The target is a DUF4258 domain-containing protein from Sphingomonadaceae, and the sequence used may be only one domain of it. The binder is a nanobody. Everything said here about structure or binding is computed; none of it comes from an assay.

Target sequence: MIGTHYAVNAPMTNHALCRQQQRSIPQAVIDALLDFGERRPAGDGAESVYFTKRTWRRFASYVGVAVKGFERYRSCYVIEARDGTIVTAAFRH

Starting binder sequence: QVQLQESGGGLVQAGGSLRLSCAASGRTSSNRVMGWFRKAPGKEREFVAAIRLISGGTYYADSVKGRFAFSRDNAKNTVYLQMNSLKPEDTAVYYCVAARPSSYYFRKPEFYDYWGQGTQVTVSS

Co-folded model of the target and the binder:
Amino acid sequence: MIGTHYAVNAPMTNHALCRQQQRSIPQAVIDALLDFGERRPAGDGAESVYFTKRTWRRFASYVGVAVKGFERYRSCYVIEARDGTIVTAAFRH
Amino acid sequence: QVQLQESGGGLVQAGGSLRLSCAASGRTSSNRVMGWFRKAPGKEREFVAAIRLISGGTYYADSVKGRFAFSRDNAKNTVYLQMNSLKPEDTAVYYCVAARPSSYYFRKPEFYDYWGQGTQVTVSS
């Protein structure tokens, strides 16, 4: 059963979708984002951390052929709190 | 295996400065975070500062922010903690720490794989 919902009349909340995405993103991807990602302010001292074309190329150069296993995560981002806590890990549109 | 050797501790008057050093040796290429914890008598180990080795990003405990500065020697596997405006409350044994890629937990002591022997810092009033 699919269409607009797996449970057609009970859509997932934004919170549940966020938790689902976080569980599917490997720690190695989060580490790569923190090490190589572009950073922008996200409020309250937090930063949004994500790959651009340039930072992805730098990451790819660093890991070499192993980057092939990471390509599906190119659209991932994290929100890192001021104290270094990862509050969000998800895919971008 | 990684070995961490701290140096630079000592006795200093309140308001003074010290510079701690930590040299890493062994299989250091897998380390992604280095940092400092401290332990005062009667207290649990407390996070002080960390640096992400690839990005150079630094993180500080609120109690030391603006007074302590983390840096590193690009030519060596050595990190430094410049401690300025020292207070009696900063008295503790300071431990250099290093961690592999689980960096988002770096504020908790149980996530660090490698610990130095510690160097005593004593700030007299």

How does the starting design sit on the target? In the model, all three CDR loops of the binder take part. R32 in CDR1 forms a salt bridge with the target's D35. In CDR2, R52 pairs with the target's E80 and lies against its L34, though close to the like-charged R39; I54 nestles among D35, F36 and Y62; Y59 hydrogen-bonds to E80 and also covers G84. In CDR3, S103 hydrogen-bonds to the target's D31, Y104 reaches Q27, I30 and I86, F106 rests on G84, and R107 holds the backbone of D83. Each mutant below is compared with the incumbent, meaning the best design so far, and this design is the first to hold that place.

After Y105V and F106L, both in CDR3, how well does this binder bind?

Prediction: Probably less well than before, so the incumbent stays. In the incumbent, Y105 has no steady partner on the target, while F106 rests on the target's G84. The mutant's modelled pose is too uncertain to show what V105 and L106 do. Both changes trim an aromatic side chain, but the contacts don't say which one matters, or why.

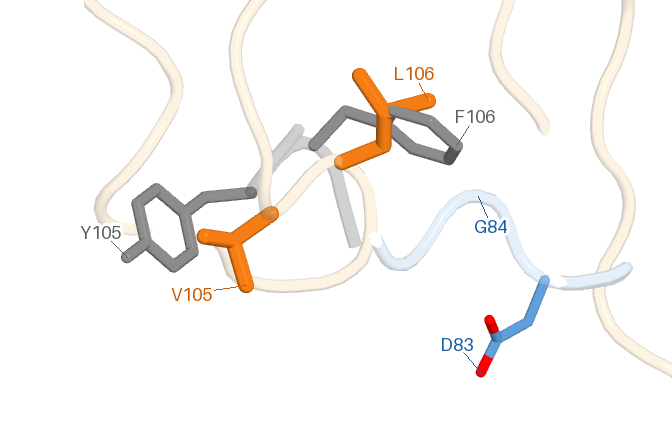
Y105V and F106L laid onto the earlier design's pose, with the old side chains gray, the new ones orange, and the target's D83 and G84 blue. Throughout, dashed lines are the polar contacts of just the one model drawn; the text goes by what most predictions agree on, which may be fewer bonds.

Predict the consequence of Y59L in CDR2 and S102I in CDR3 for target engagement.

Prediction: Probably much weaker engagement, and the incumbent stays. Y59 hydrogen-bonds to the target's E80 and covers E80 and G84; S102 only grazes D31. No reliable pose emerges for the mutant. A likely factor is that leucine and isoleucine are greasy and cannot hydrogen-bond through their side chains, a poor match for acidic E80 and D31. The two changes come together, so the blame can't be divided.

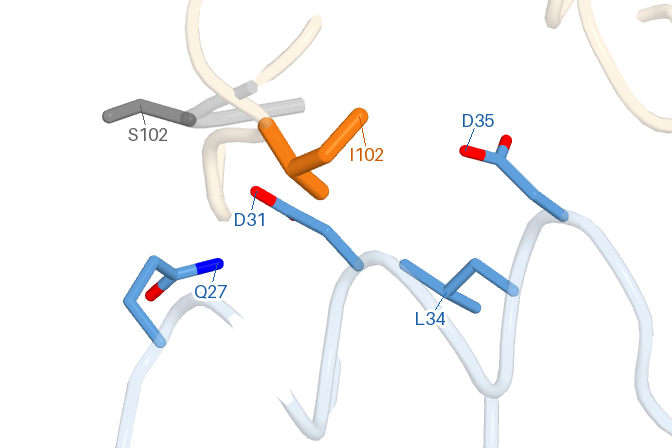
S102I laid onto the earlier design's pose, near the target's Q27, D31, L34 and D35.

Does binding survive Y104L, in CDR3, intact?

Prediction: No, it weakens, and the incumbent stays. Y104 hydrogen-bonds to the target's Q27 and lies against Q27, I30 and I86. Leucine could still offer grease to the two isoleucines, but it has neither the ring nor the hydroxyl, which may be why the mutant falls behind. Its pose is too uncertain to confirm this.

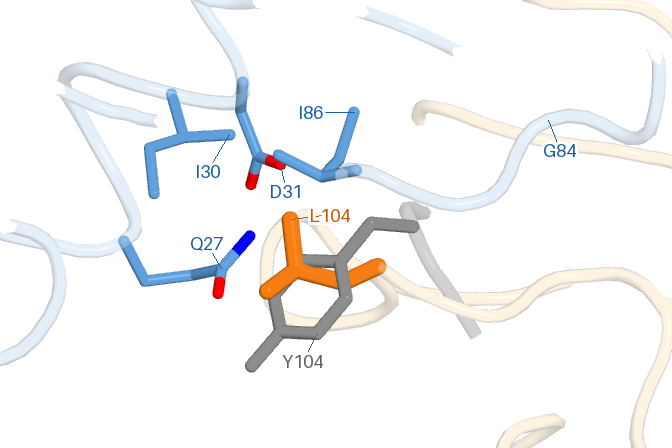
Y104L beside the target's Q27, I30, D31, G84 and I86.

After P101Y, in CDR3, how well does this binder bind?

Prediction: Probably much better than before, and the mutant becomes the incumbent. P101 only brushes the target's Q27 and D31, whereas Y101 settles against D31. Its neighbors change too: the backbone of S102 now hydrogen-bonds to D31, S102 also meets L34, and S103 gains a hydrogen bond to Q27. Y104 gives up its own contacts with Q27. This change is made alone, so the gain belongs to it; tyrosine's larger, aromatic surface is a plausible reason.

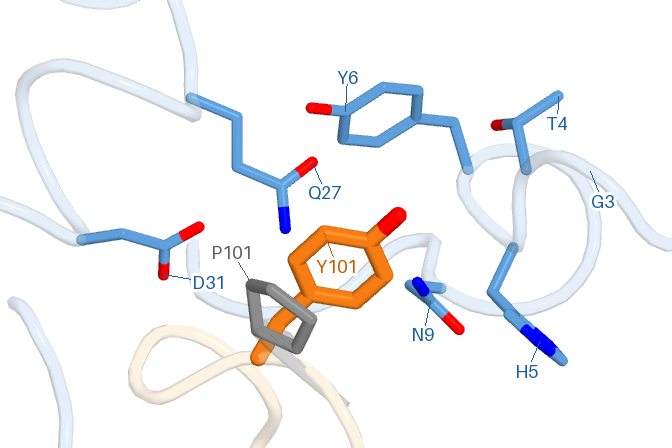
P101Y, with the old binder laid onto the new pose, near the target's G3, T4, H5, Y6, N9, Q27 and D31.

Predict the consequence of S103A and F111Y, both in CDR3, for target engagement.

Prediction: Probably much weaker engagement, so the incumbent stays. S103 hydrogen-bonds to the target's Q27 and D31, and its backbone also bonds to D31; A103 merely grazes D31. F111 has only a slight contact with N9, and Y111 has no steady one. The pose shifts, S102 loses D31 and L34, and new Y104 contacts with Q27 and L34 don't make up for it. Alanine's missing hydroxyl probably contributes, though F111Y may share the blame.

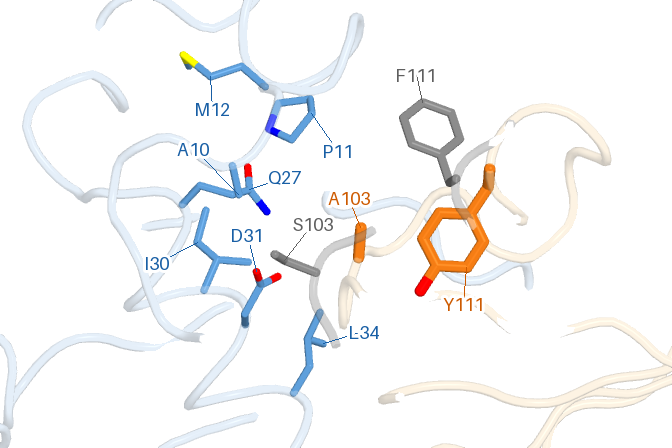
S103A and F111Y near the target's A10, P11, M12, Q27, I30, D31 and L34.

Does binding survive Y105N and F111H, both in CDR3, intact?

Prediction: Yes, and it improves; the mutant becomes the incumbent. Neither new side chain makes a firm contact: N105 grazes the target's D83, G84 and T85, and H111 finds no steady partner. The pose shifts instead. R32 trades a hydrogen bond with the target's Y62 for one with Y6, and the backbone of R100 gains one with H5, while Y59 loses E80. These mixed exchanges don't clearly explain the gain, which the two changes share.

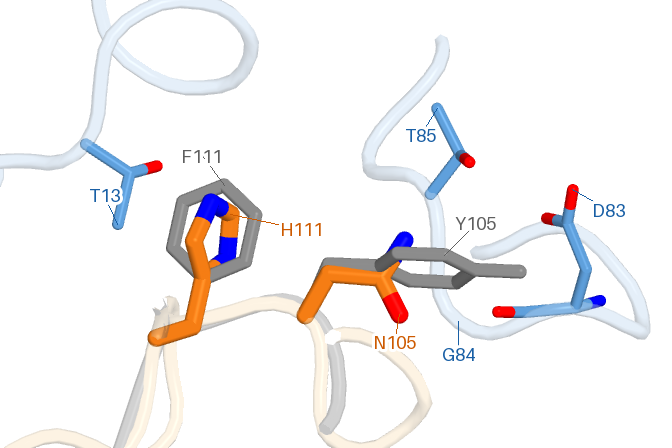
Y105N and F111H, with the old binder laid onto the new pose, near the target's T13, D83, G84 and T85.

After R32N, in CDR1, how well does this binder bind?

Prediction: Probably much less well than before, and the incumbent stays. R32 forms a salt bridge with the target's D35, hydrogen-bonds to Y6 and lies against H5 and Y6. N32 only skims Y62. The pose shifts, and CDR3 loses contacts with H5 and D31, although Y59 recovers its hydrogen bond to E80. Asparagine is shorter and uncharged, so losing the charge pairing with D35 is a likely cause.

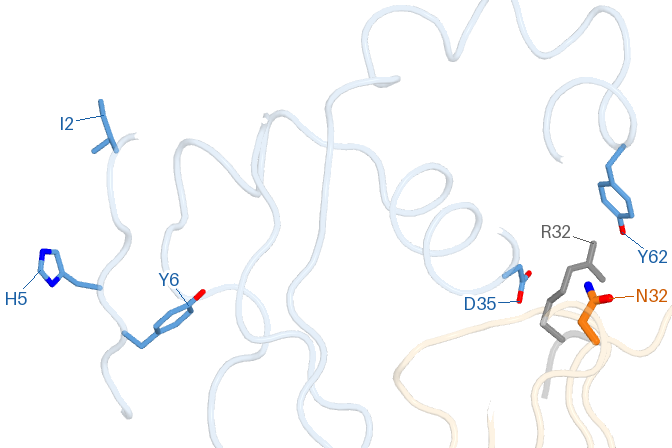
R32N near the target's I2, H5, Y6, D35 and Y62.

Predict the consequence of S55Y in CDR2 and F106L in CDR3 for target engagement.

Prediction: Probably stronger engagement, and the mutant becomes the incumbent. S55 barely meets the target's L34 and D35; Y55 lies against R39, a pairing that suits an aromatic ring beside a positive charge. L106 keeps only a light touch on D83 and G84, where F106 had rested on G84. Elsewhere, R52 gains a hydrogen bond to the backbone of G84, and Y59 regains E80. Y55 is the likelier source of the gain, but the changes are not tested apart. Leucine at 106 is at least tolerated here.

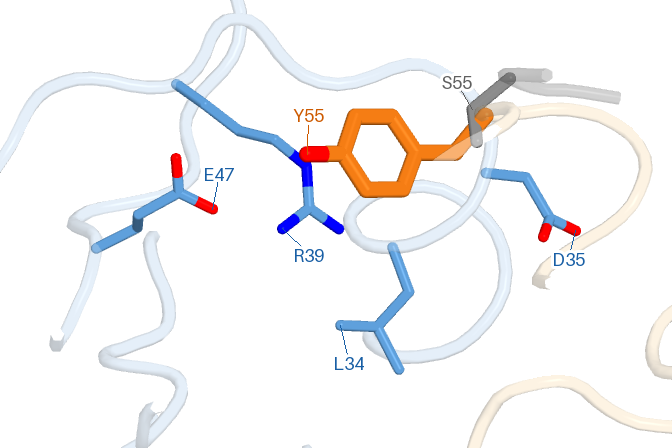
S55Y near the target's L34, D35, R39 and E47.

Does binding survive N105T, in CDR3, intact?

Prediction: Yes, intact, but with no clear gain, so the change is not carried forward. N105 only grazes the target's H15 and A16, and T105 has no steady contact at all. With so little resting on this side chain, swapping one small polar residue for another probably costs little.

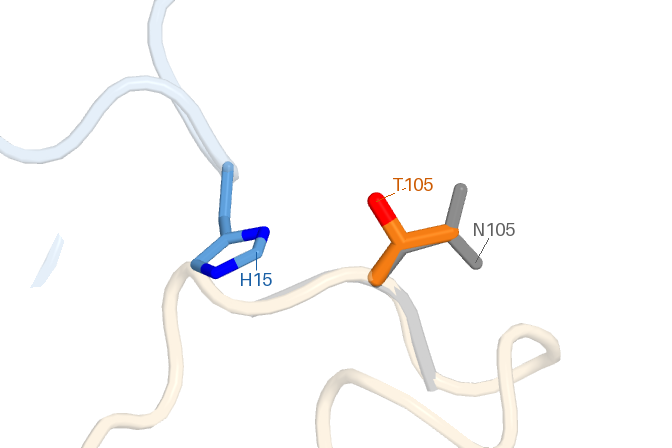
N105T beside the target's H15.

After Y104V, in CDR3, how well does this binder bind?

Prediction: Probably about as well as before, and the incumbent stays. Y104 now lies against the target's T13 and H15, no longer against Q27, I30 and I86 as in the starting design. V104 loses these contacts, and R107 lets go of D83, yet the outcome hardly moves. Since Y104L weakens the starting design, the value of this tyrosine seems to depend on how the loop sits.

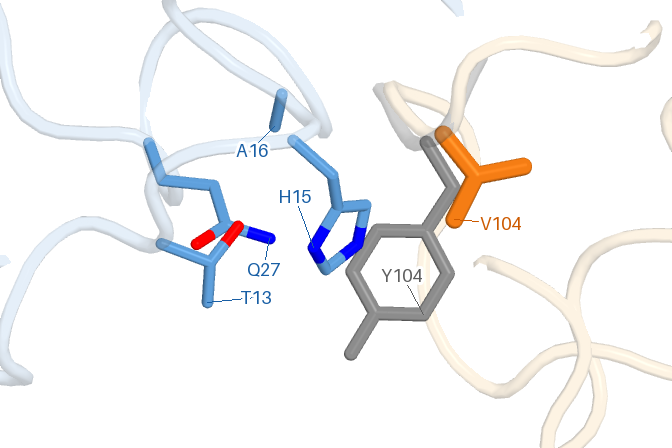
Y104V near the target's T13, H15, A16 and Q27.

Predict the consequence of I54V in CDR2 and S103D in CDR3 for target engagement.

Prediction: Probably much weaker engagement, so the incumbent stays. I54 fits against the target's D35, F36 and Y62, and S103 hydrogen-bonds to Q27 and D31 while touching I30. The mutant has no trustworthy pose. Aspartate would bring a negative charge close to D31, which is negative too, so repulsion is a reasonable suspicion. The slightly smaller valine may also play a part.

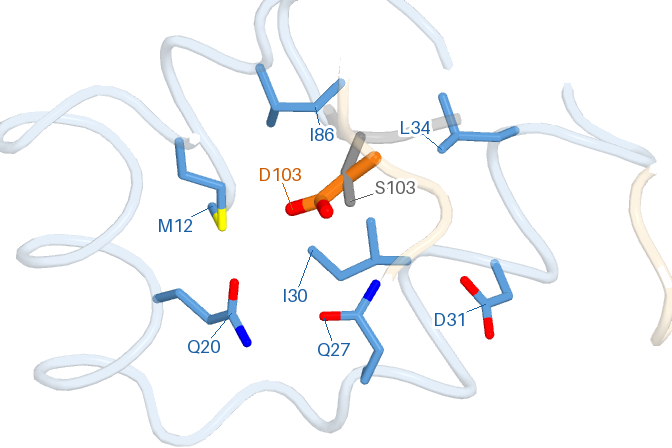
S103D near the target's M12, Q20, Q27, I30, D31, L34 and I86.

Does binding survive R32I in CDR1 and Y59F in CDR2 intact?

Prediction: No, it weakens greatly, and the incumbent stays. R32 pairs with the target's D35 and hydrogen-bonds to Y6 and Y62; I32 keeps only contacts with H5 and D35. F59 still covers E80 but loses the hydrogen bond to it and the contact with G84. The pose shifts, and Y101 and the backbone of S102 let go of D31. Losing arginine's charge is a likely contributor, in line with R32N, but Y59F is not tested alone.

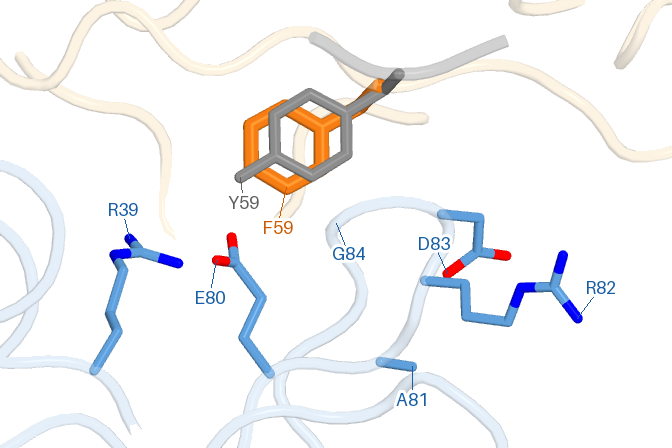
Y59F near the target's R39, E80, A81, R82, D83 and G84.

After R52Y in CDR2 and S102R in CDR3, how well does this binder bind?

Prediction: Probably much less well than before, and the incumbent stays. R52 forms a salt bridge with the target's E80 and hydrogen-bonds to the backbone of G84. Y52 keeps only a hydrogen bond to E80, while R102 takes over the salt bridge and the G84 bond. The positive charge is therefore still there, but S102's bonds to D31 and D35 are gone, and Y101 and S103 lose contacts too. Arginine may simply be too bulky for position 102.

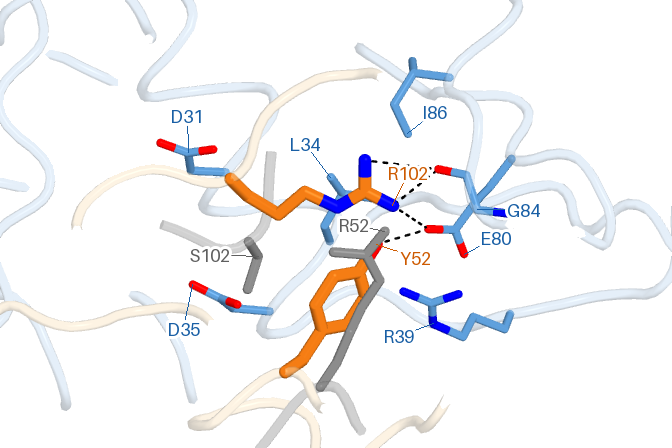
S102R and R52Y near the target's D31, L34, D35, R39, E80, G84 and I86.

Predict the consequence of I54V and Y59E, both in CDR2, for target engagement.

Prediction: Probably much weaker engagement, so the incumbent stays. I54 sits against the target's D35, F36 and Y62, and Y59 hydrogen-bonds to E80. The mutant's pose can't be trusted in detail, but glutamate would place a negative charge near E80, where repulsion is likely. What I54V adds to the loss remains unknown.

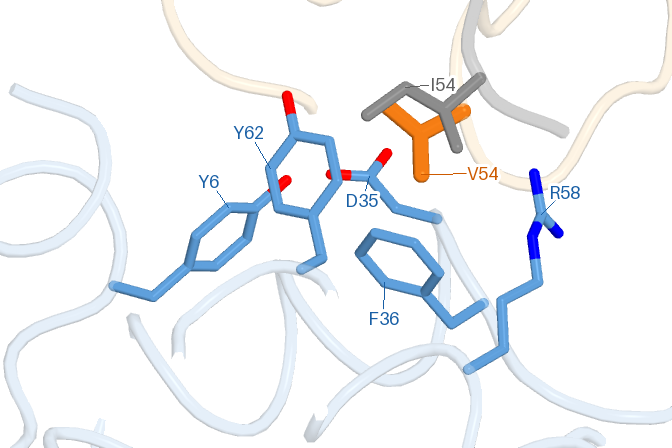
I54V laid onto the earlier design's pose, near the target's Y6, D35, F36, R58 and Y62.

Does binding survive Y59N in CDR2 and R100G in CDR3 intact?

Prediction: No, it weakens, and the incumbent stays. N59 gives up Y59's hold on the target's E80 and only skims R82, D83 and G84. G100 loses the backbone hydrogen bond to H5. R32 also loses its salt bridge with D35, and R52 its bond to the backbone of G84, while R107 gains one to the backbone of D83. Asparagine is polar but small and has no ring, which may leave this spot underfilled; R100G could matter as well.

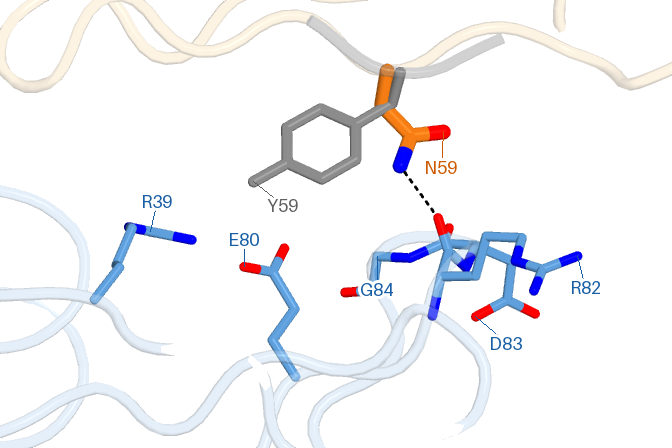
Y59N near the target's R39, E80, R82, D83 and G84.

After Y59V in CDR2 and H111R in CDR3, how well does this binder bind?

Prediction: Probably much less well than before, and the incumbent stays. V59 moves onto the target's D83 and loses E80 and G84; R111 loses the contact H111 makes with H15. Valine has neither tyrosine's ring nor its hydroxyl, a plausible part of the loss, though H111R is changed at the same time.

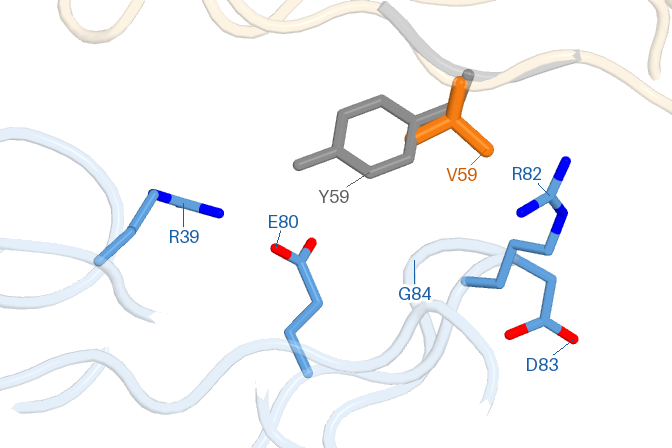
Y59V near the target's R39, E80, R82, D83 and G84.

Which design ends up as the overall best? It is the mutant that adds S55Y and F106L to P101Y, Y105N and F111H, and it is predicted to bind far better than the start.

Final binder sequence: QVQLQESGGGLVQAGGSLRLSCAASGRTSSNRVMGWFRKAPGKEREFVAAIRLIYGGTYYADSVKGRFAFSRDNAKNTVYLQMNSLKPEDTAVYYCVAARYSSYNLRKPEHYDYWGQGTQVTVSS

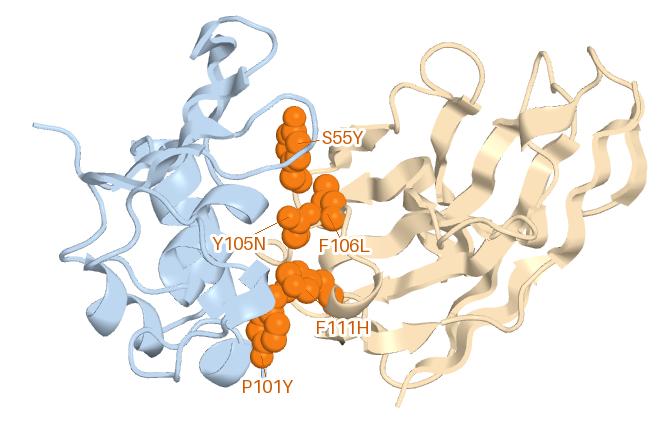
The whole final complex, with the target pale blue, the binder pale orange, and the side chains that differ from the start shown as orange spheres.

What does this target want from a binder? The predictions favor positive charge facing its acidic residues. R32, opposite D35, has the clearest support: R32N alone is costly, and R32I fails alongside Y59F. R52, opposite E80, looks useful, but is changed only together with S102R.

Position 59 favors tyrosine, which offers both a ring and a hydroxyl near E80 and G84. Leucine, phenylalanine, glutamate, asparagine and valine all lose there, though always with a second change. Its bond to E80 is not indispensable, since one improved mutant lacks it. I54 suits the patch formed by D35, F36 and Y62, and valine loses in both of its paired tests.

In CDR3, tyrosine at 101 is the best-supported gain. Small serines at 102 and 103 appear to suit D31 and its surroundings; greasy, bulky or acidic replacements all lose, again only in pairs. Tyrosine at 55, against R39, looks promising but arrives with F106L.

Positions 104 and 105 seem more forgiving in the final pose, while the effects at 106 and 111 are never isolated. Above all, the predictions advise against adding negative charge near D31 or E80, and against giving up the arginine that faces D35.